The target is an MmcQ/YjbR family DNA-binding protein from Archangium, or possibly one domain of it. Its binding site spans helices, strands and loops, mixing aromatic side chains with positively charged ones. The binder is a 79-residue miniprotein. All structures and binding changes here come from a computer model assessing predicted interfaces, and none has been measured.

Target sequence: MKWPQLVKLGRELPEVSEGIWYRTPSLQVKKKHFVRLKEDGQSVVFVLESVDAQQFLIKALPKVFFITPHYEGWPAVLARLSKLSVKEARLRLRHAWLQKAPKKLISLLPPK

Starting binder: SLLEKFGRGEMTREEARRFLRLFPPRLHSEIMQAARGNRAAARRVLEEARRILERGNLSKYSFDELSLIDELIDFLEKQ

This is the structural model for those sequences.
Amino acid sequence: MKWPQLVKLGRELPEVSEGIWYRTPSLQVKKKHFVRLKEDGQSVVFVLESVDAQQFLIKALPKVFFITPHYEGWPAVLARLSKLSVKEARLRLRHAWLQKAPKKLISLLPPK
Amino acid sequence: SLLEKFGRGEMTREEARRFLRLFPPRLHSEIMQAARGNRAAARRVLEEARRILERGNLSKYSFDELSLIDELIDFLEKQ
Repeated sequence: MKWPQLVKLGRELPEVSEGIWYRTPSLQVKKKHFVRLKEDGQSVVFVLESVDAQQFLIKALPKVFFITPHYEGWPAVLARLSKLSVKEARLRLRHAWLQKAPKKLISLLPPK
Repeated sequence: SLLEKFGRGEMTREEARRFLRLFPPRLHSEIMQAARGNRAAARRVLEEARRILERGNLSKYSFDELSLIDELIDFLEKQ
């Protein structure tokens, strides 16, 4: 997909806004970035709940998810937008949002 | 994770060295002290990291460095 499509999916979550983070677009919840577009315009950074989640995604969907050495040991993962499905995008957006949203907003999400 | 160990002041010397490589050199001295449990140093890391993002010459840092500085600020604000 492309960034505008990812933004549309992200806005399905409570209190999501668009912003600019250091020269590139981002998605924010209450001014906390949870998705950031890389400067190449081809990949995004999703915040994750754990490094275990990072390693799982890279192993399970290596055409979509990757890291650079800078993200080793850090709970985040890069995704190739051109390979990211709508289904997987919704999952990654929800999980990233949960890491940054105030706890009072979390109760507004429907159960999965 | 290295970030959780940093927050608890429980990093080994090797873990701290690996952690430092994620950040610009100007943060290294205070991160090292904070990693050893110095809470005043942790506050100084937060202040300097904020200064980098708010007033620094951002073109001298990679996107990935700035991203991790922002995540470090978020982590420290929650402590």

The binder's fifth helix supplies most of the starting contacts, lying along target residues W21, Y22, H70, Y71 and W74, with R36, K32 and K100 nearby. Each variant is built on the incumbent, the best design so far, and compared with it.

What does D64E do? Binder D64, in the fifth helix, forms a salt bridge with target K38, rests against H70 and hydrogen bonds to Y71. The change is predicted to weaken binding. No reliable pose emerges, but since the charge is preserved, the extra length may be the problem.

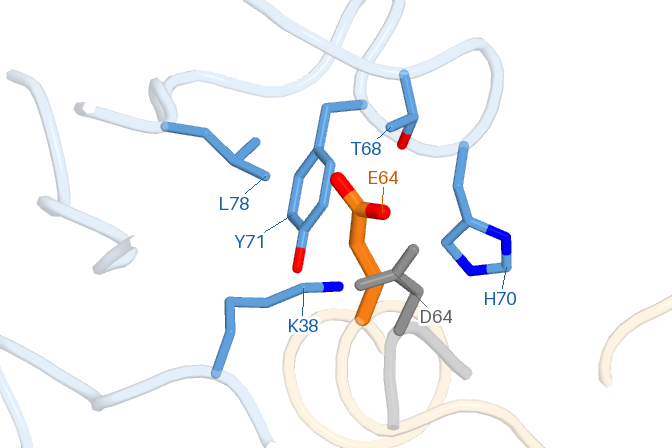
D64E is overlaid on the earlier pose near target K38, H70 and Y71, with the old side chain gray, the new one orange and target residues blue. Dashes in these pictures mark polar contacts in a single prediction; only those that persist from model to model count as bonds in the text.

How does L68K fare, one turn along the helix? The binder's leucine sits against target H70, Y71 and W74. This variant scores below the incumbent. The model cannot place it with confidence; in this setting, a charged group may be a poor substitute for leucine among the rings.

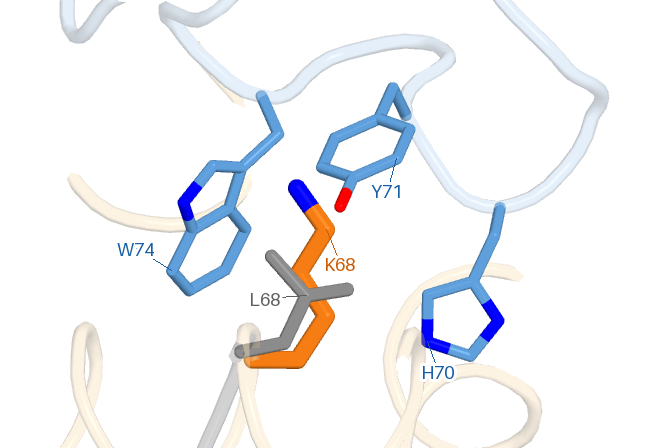
L68K is overlaid on the earlier pose beside target H70, Y71 and W74.

What about L58E, in a binder loop where leucine touches target Y22? The change is predicted to be neutral, and the incumbent stays. E58 makes no lasting target contact, while binder F63 reaches target L37 and binder S67 hydrogen bonds to Y71. Those gains may offset the loss.

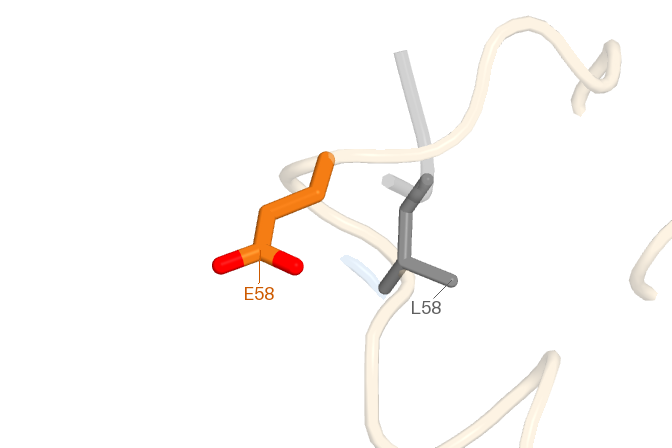
L58E is shown with the old binder laid onto the new pose and no target residue close enough to draw.

What happens when D70K reverses a charge? Binder D70 lies against target W21 and pairs with R36. The reversal is computed to be unfavorable. There is no dependable structure to inspect, though losing the salt bridge and bringing a positive charge toward arginine are plausible causes.

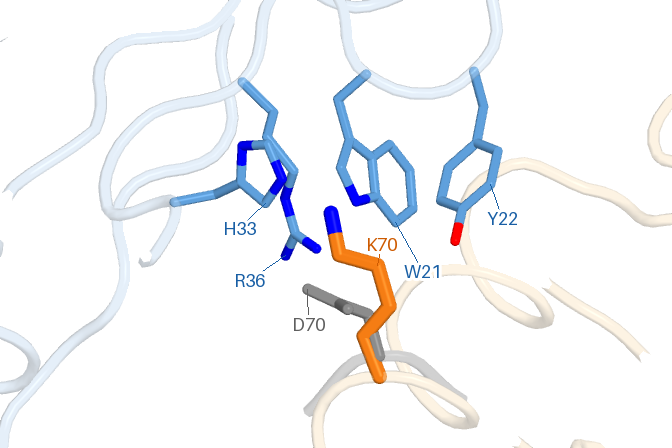
D70K is overlaid on the earlier pose near target W21, H33 and R36.

How does an aromatic ring do in L66F? Binder L66 nestles against target W21 and Y22. The change is predicted to be deleterious, though with some doubt. The pose is uncertain too, so crowding by the larger ring is only a guess.

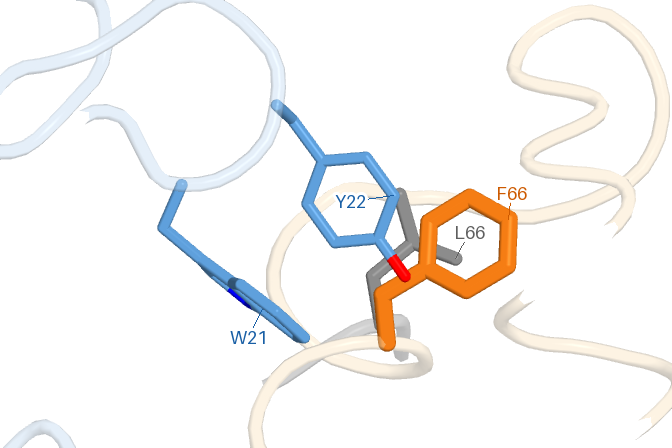
L66F is shown beside target W21 and Y22.

And the same substitution in the loop, L58F? Here the binder's leucine contacts target Y22. The model predicts weaker binding. It settles on no trustworthy pose, leaving the cause unclear.

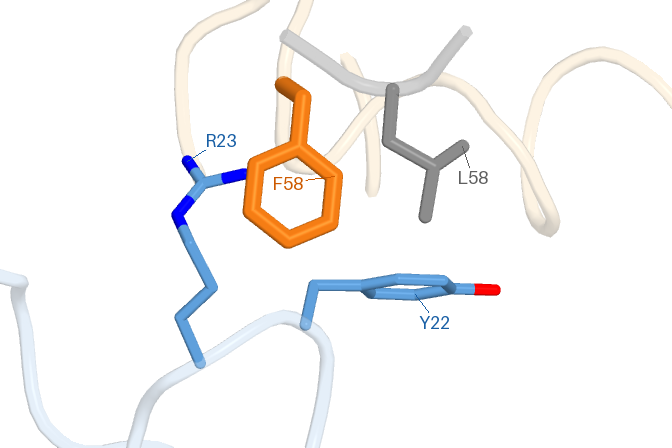
L58F is overlaid on the earlier pose near target Y22 and R23.

What does D70M make of the spot beside target W21 and R36? It replaces the binder's salt-bridging aspartate with a flexible, nonpolar chain. The variant scores below the incumbent and lacks a convincing pose. With both lysine and methionine faring worse, the short acidic side chain itself seems to matter.

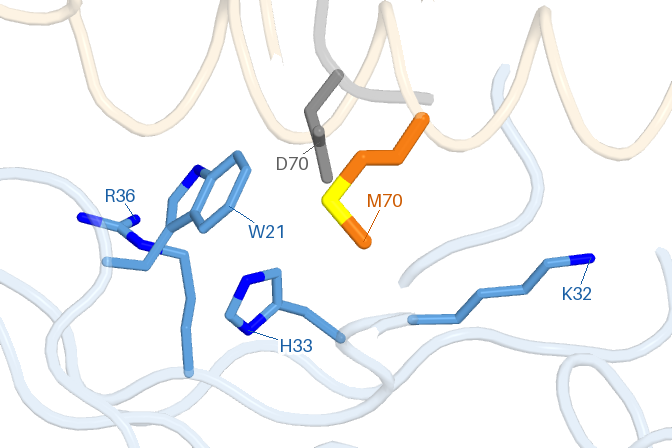
D70M is shown with target W21, K32, H33 and R36.

What follows from L2Q, in the binder's first helix? L2 only grazes target G73. The change is computed to be unfavorable, with no well-defined pose. So slight a contact does not explain the result.

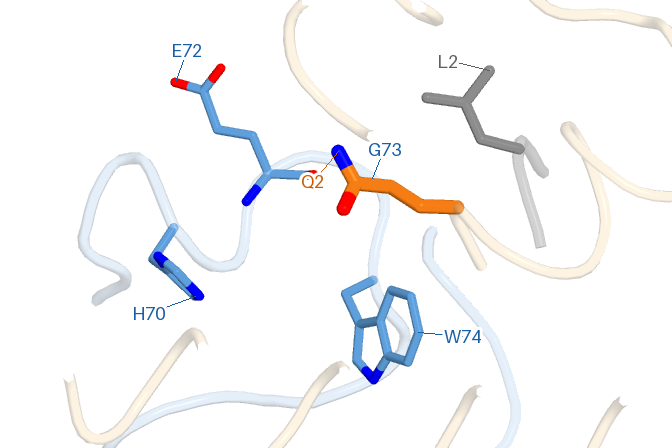
L2Q is overlaid on the earlier pose near target E72, G73 and W74.

How do L66V and E71F work together? Binder L66 touches target W21 and Y22, while binder E71 leans on W74 and forms salt bridges with R36 and K100. The pair is predicted to strengthen binding and becomes the incumbent. V66 keeps the leucine's partners, and F71 settles against target V45, V47, W74, P75 and A76. Elsewhere, binder Y61 gains a backbone hydrogen bond with target Y22, and binder S67 bonds to Y71. Covering that nonpolar patch may outweigh the lost salt bridges, although neither change is tested alone.

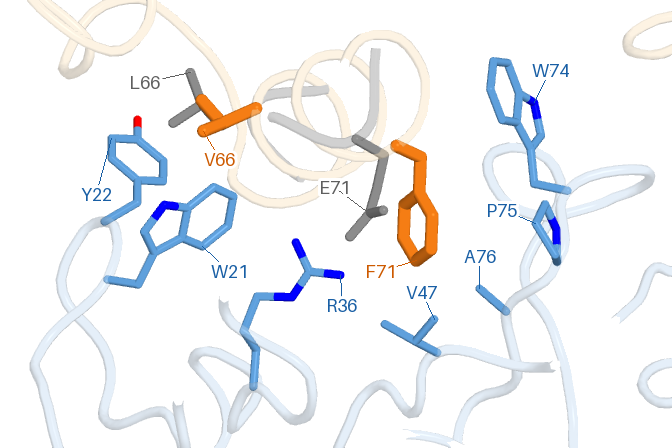
E71F and L66V are shown with target W21, Y22, V47, W74, P75 and A76.

What if F71D puts an acid back at that position? It removes the binder ring that covers the patch around target V47 and W74. This is predicted to be deleterious. No reliable pose results, but aspartate is probably too small and polar to cover the same surface.

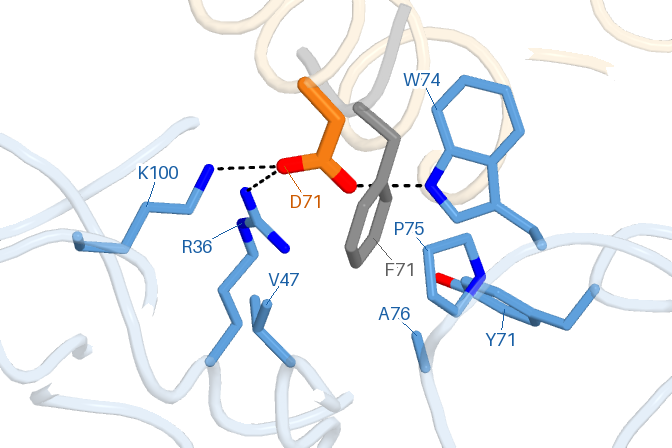
F71D is shown among target R36, V47, W74, P75, A76 and K100.

What does L68K do now, alongside V66 and F71? Binder L68 still contacts target H70, Y71 and W74. This time the change is predicted to be beneficial, and it is carried forward. K68 hydrogen bonds to target H70, including its backbone, and lies along W74. Lysine offers both a hydrocarbon stem and a polar tip, and the two intervening changes may position it to use them.

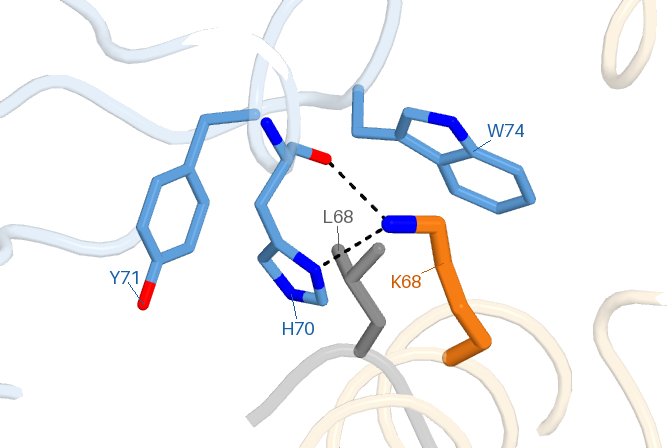
L68K is shown with target H70, Y71 and W74.

What comes of combining L3F with F63Q? Binder L3 touches target W74, and binder F63 contacts W21, Y22, R36 and H70, with a backbone hydrogen bond to Y22. The variant scores far below the incumbent. F3 stays on W74, while Q63 hydrogen bonds to target Y22, T24 and R36 but leaves W21 and H70. Binder D64 and S67 also lose their bonds to H70. The new polar contacts may not repay these losses, but the blame cannot be assigned to either change.

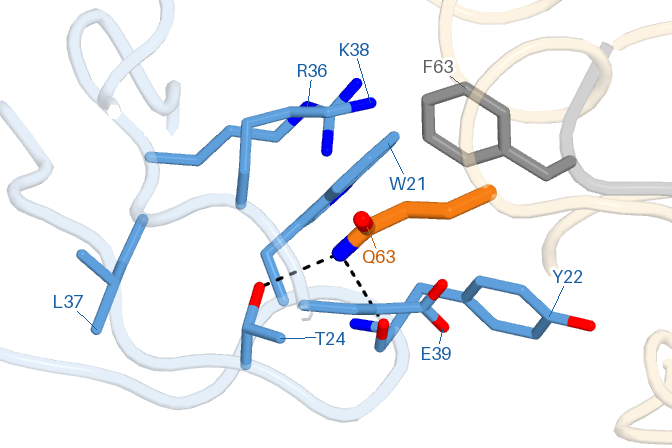
F63Q is shown with target W21, Y22, T24, R36 and E39.

How does L58E play out in this incumbent? Binder L58 again starts against target Y22. The change is predicted to weaken binding sharply, and the pose becomes uncertain. Given its earlier neutral result, the cost of this glutamate seems to depend on the rest of the interface.

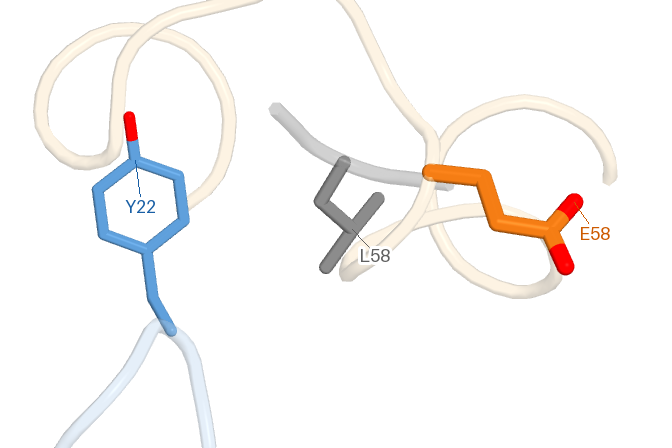
L58E is overlaid on the earlier pose beside target Y22.

And L58E together with S67D? Besides the binder leucine on target Y22, this replaces a serine that touches and hydrogen bonds to H70. The combination is computed to be favorable, and both changes are kept. E58 has no consistent target partner, but D67 hydrogen bonds to target W21, H70 and Y71, whose side chains can all donate to a carboxylate. Binder L53 also meets W21. Since L58E alone scores far below the same incumbent, S67D probably drives the gain.

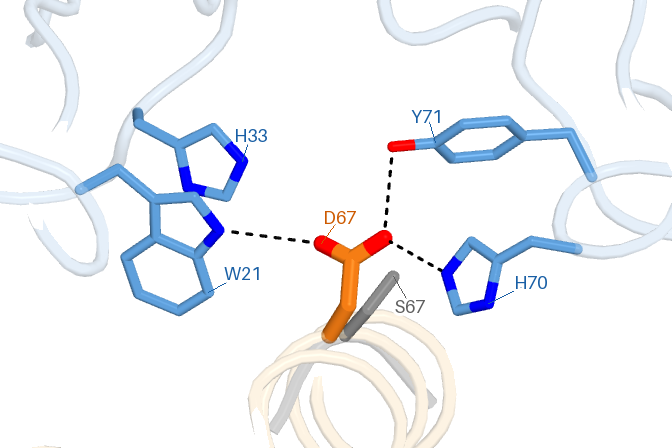
S67D is shown with target W21, H33, H70 and Y71.

What is the effect of N57I next door in the loop? Binder N57 has no persistent contact with the target. The change is predicted to be strongly deleterious. I57 finds no partner either, and binder K68 loses a hydrogen bond to target H70. The effect may run through the loop's shape, but the local contacts do not account for it.

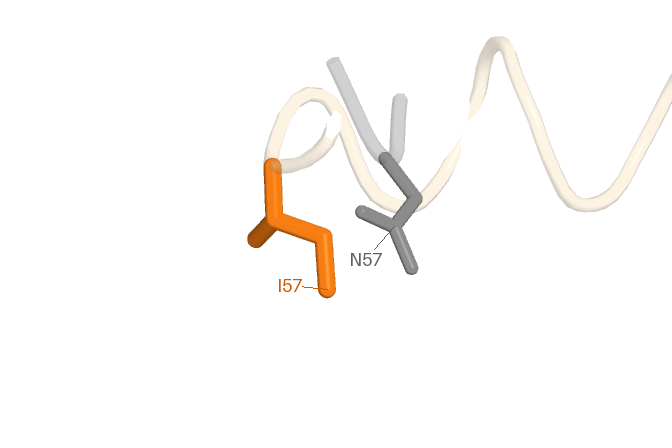
N57I is shown with no target residue near enough to draw.

What does D64Y bring to the position where the binder's aspartate rests against target H70? The variant scores far below the incumbent. Y64 still touches H70, but binder D67 loses its hydrogen bond to target W21. As with glutamate earlier, a larger side chain may disturb the fit here.

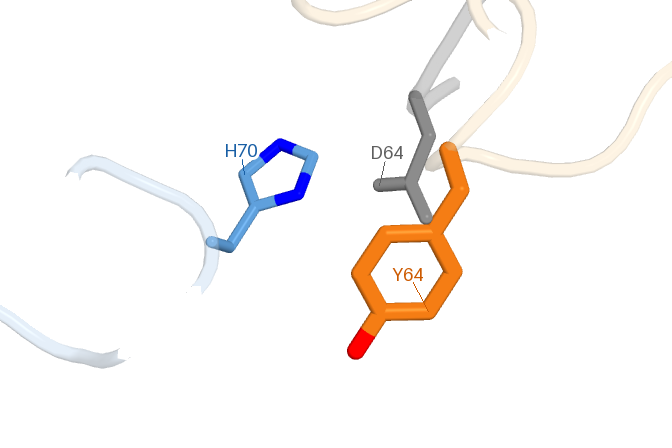
D64Y is shown beside target H70.

How does D74T fare, farther down the fifth helix? Binder D74 lies against target K100 and forms a salt bridge with it. The change is predicted to strengthen binding and is kept. T74 stays against K100 and hydrogen bonds to it, while binder L3 gains contact with target P75. Binder D70 pairs with K100 in this design, so an acid at 74 may be dispensable.

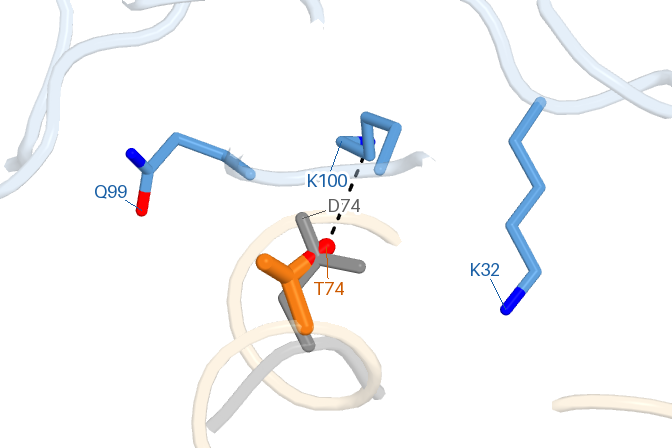
D74T is shown with target K32, Q99 and K100.

That variant is the best overall, carrying L58E, L66V, S67D, L68K, E71F and D74T. It scores far above the starting binder, and its predicted interface is a confident one.

Final binder: SLLEKFGRGEMTREEARRFLRLFPPRLHSEIMQAARGNRAAARRVLEEARRILERGNESKYSFDEVDKIDFLITFLEKQ

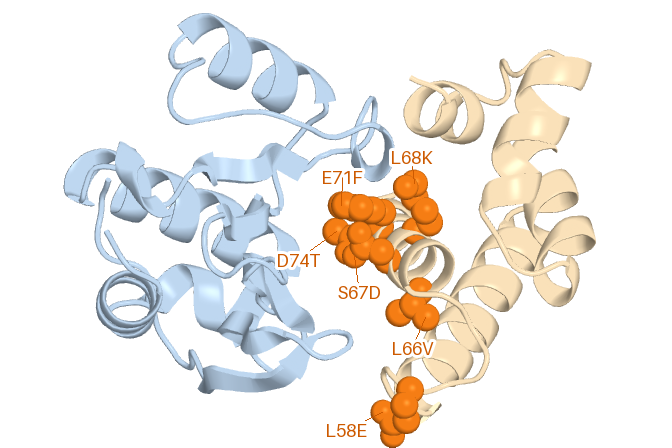
The final complex shows the target in pale blue, the binder in pale orange and the side chains that differ from the start as orange spheres.

The predictions favor a binder helix that combines nonpolar packing with well-placed hydrogen bonds. On the nonpolar side, the preferred design has F71 over target W74, P75 and A76, a compact V66 against W21 and Y22, and F63 against Y22, R36 and H70. Binder L3, F19 and L22 complete the cover of target W74.

On the polar side, the model favors aspartate at binder position 67, bonding to target W21, H70 and Y71, and aspartates at 64 and 70. Lysine suits 68, though it is favored only once V66 and F71 are present, and threonine suits 74 beside target K100.

The predictions argue against larger side chains at binder position 64, removing the acid at 70, an acid at 71 and probably a ring at 66. They also discourage L2Q, N57I, L58F and L58E without S67D, so even positions at the fringe of this interface call for care.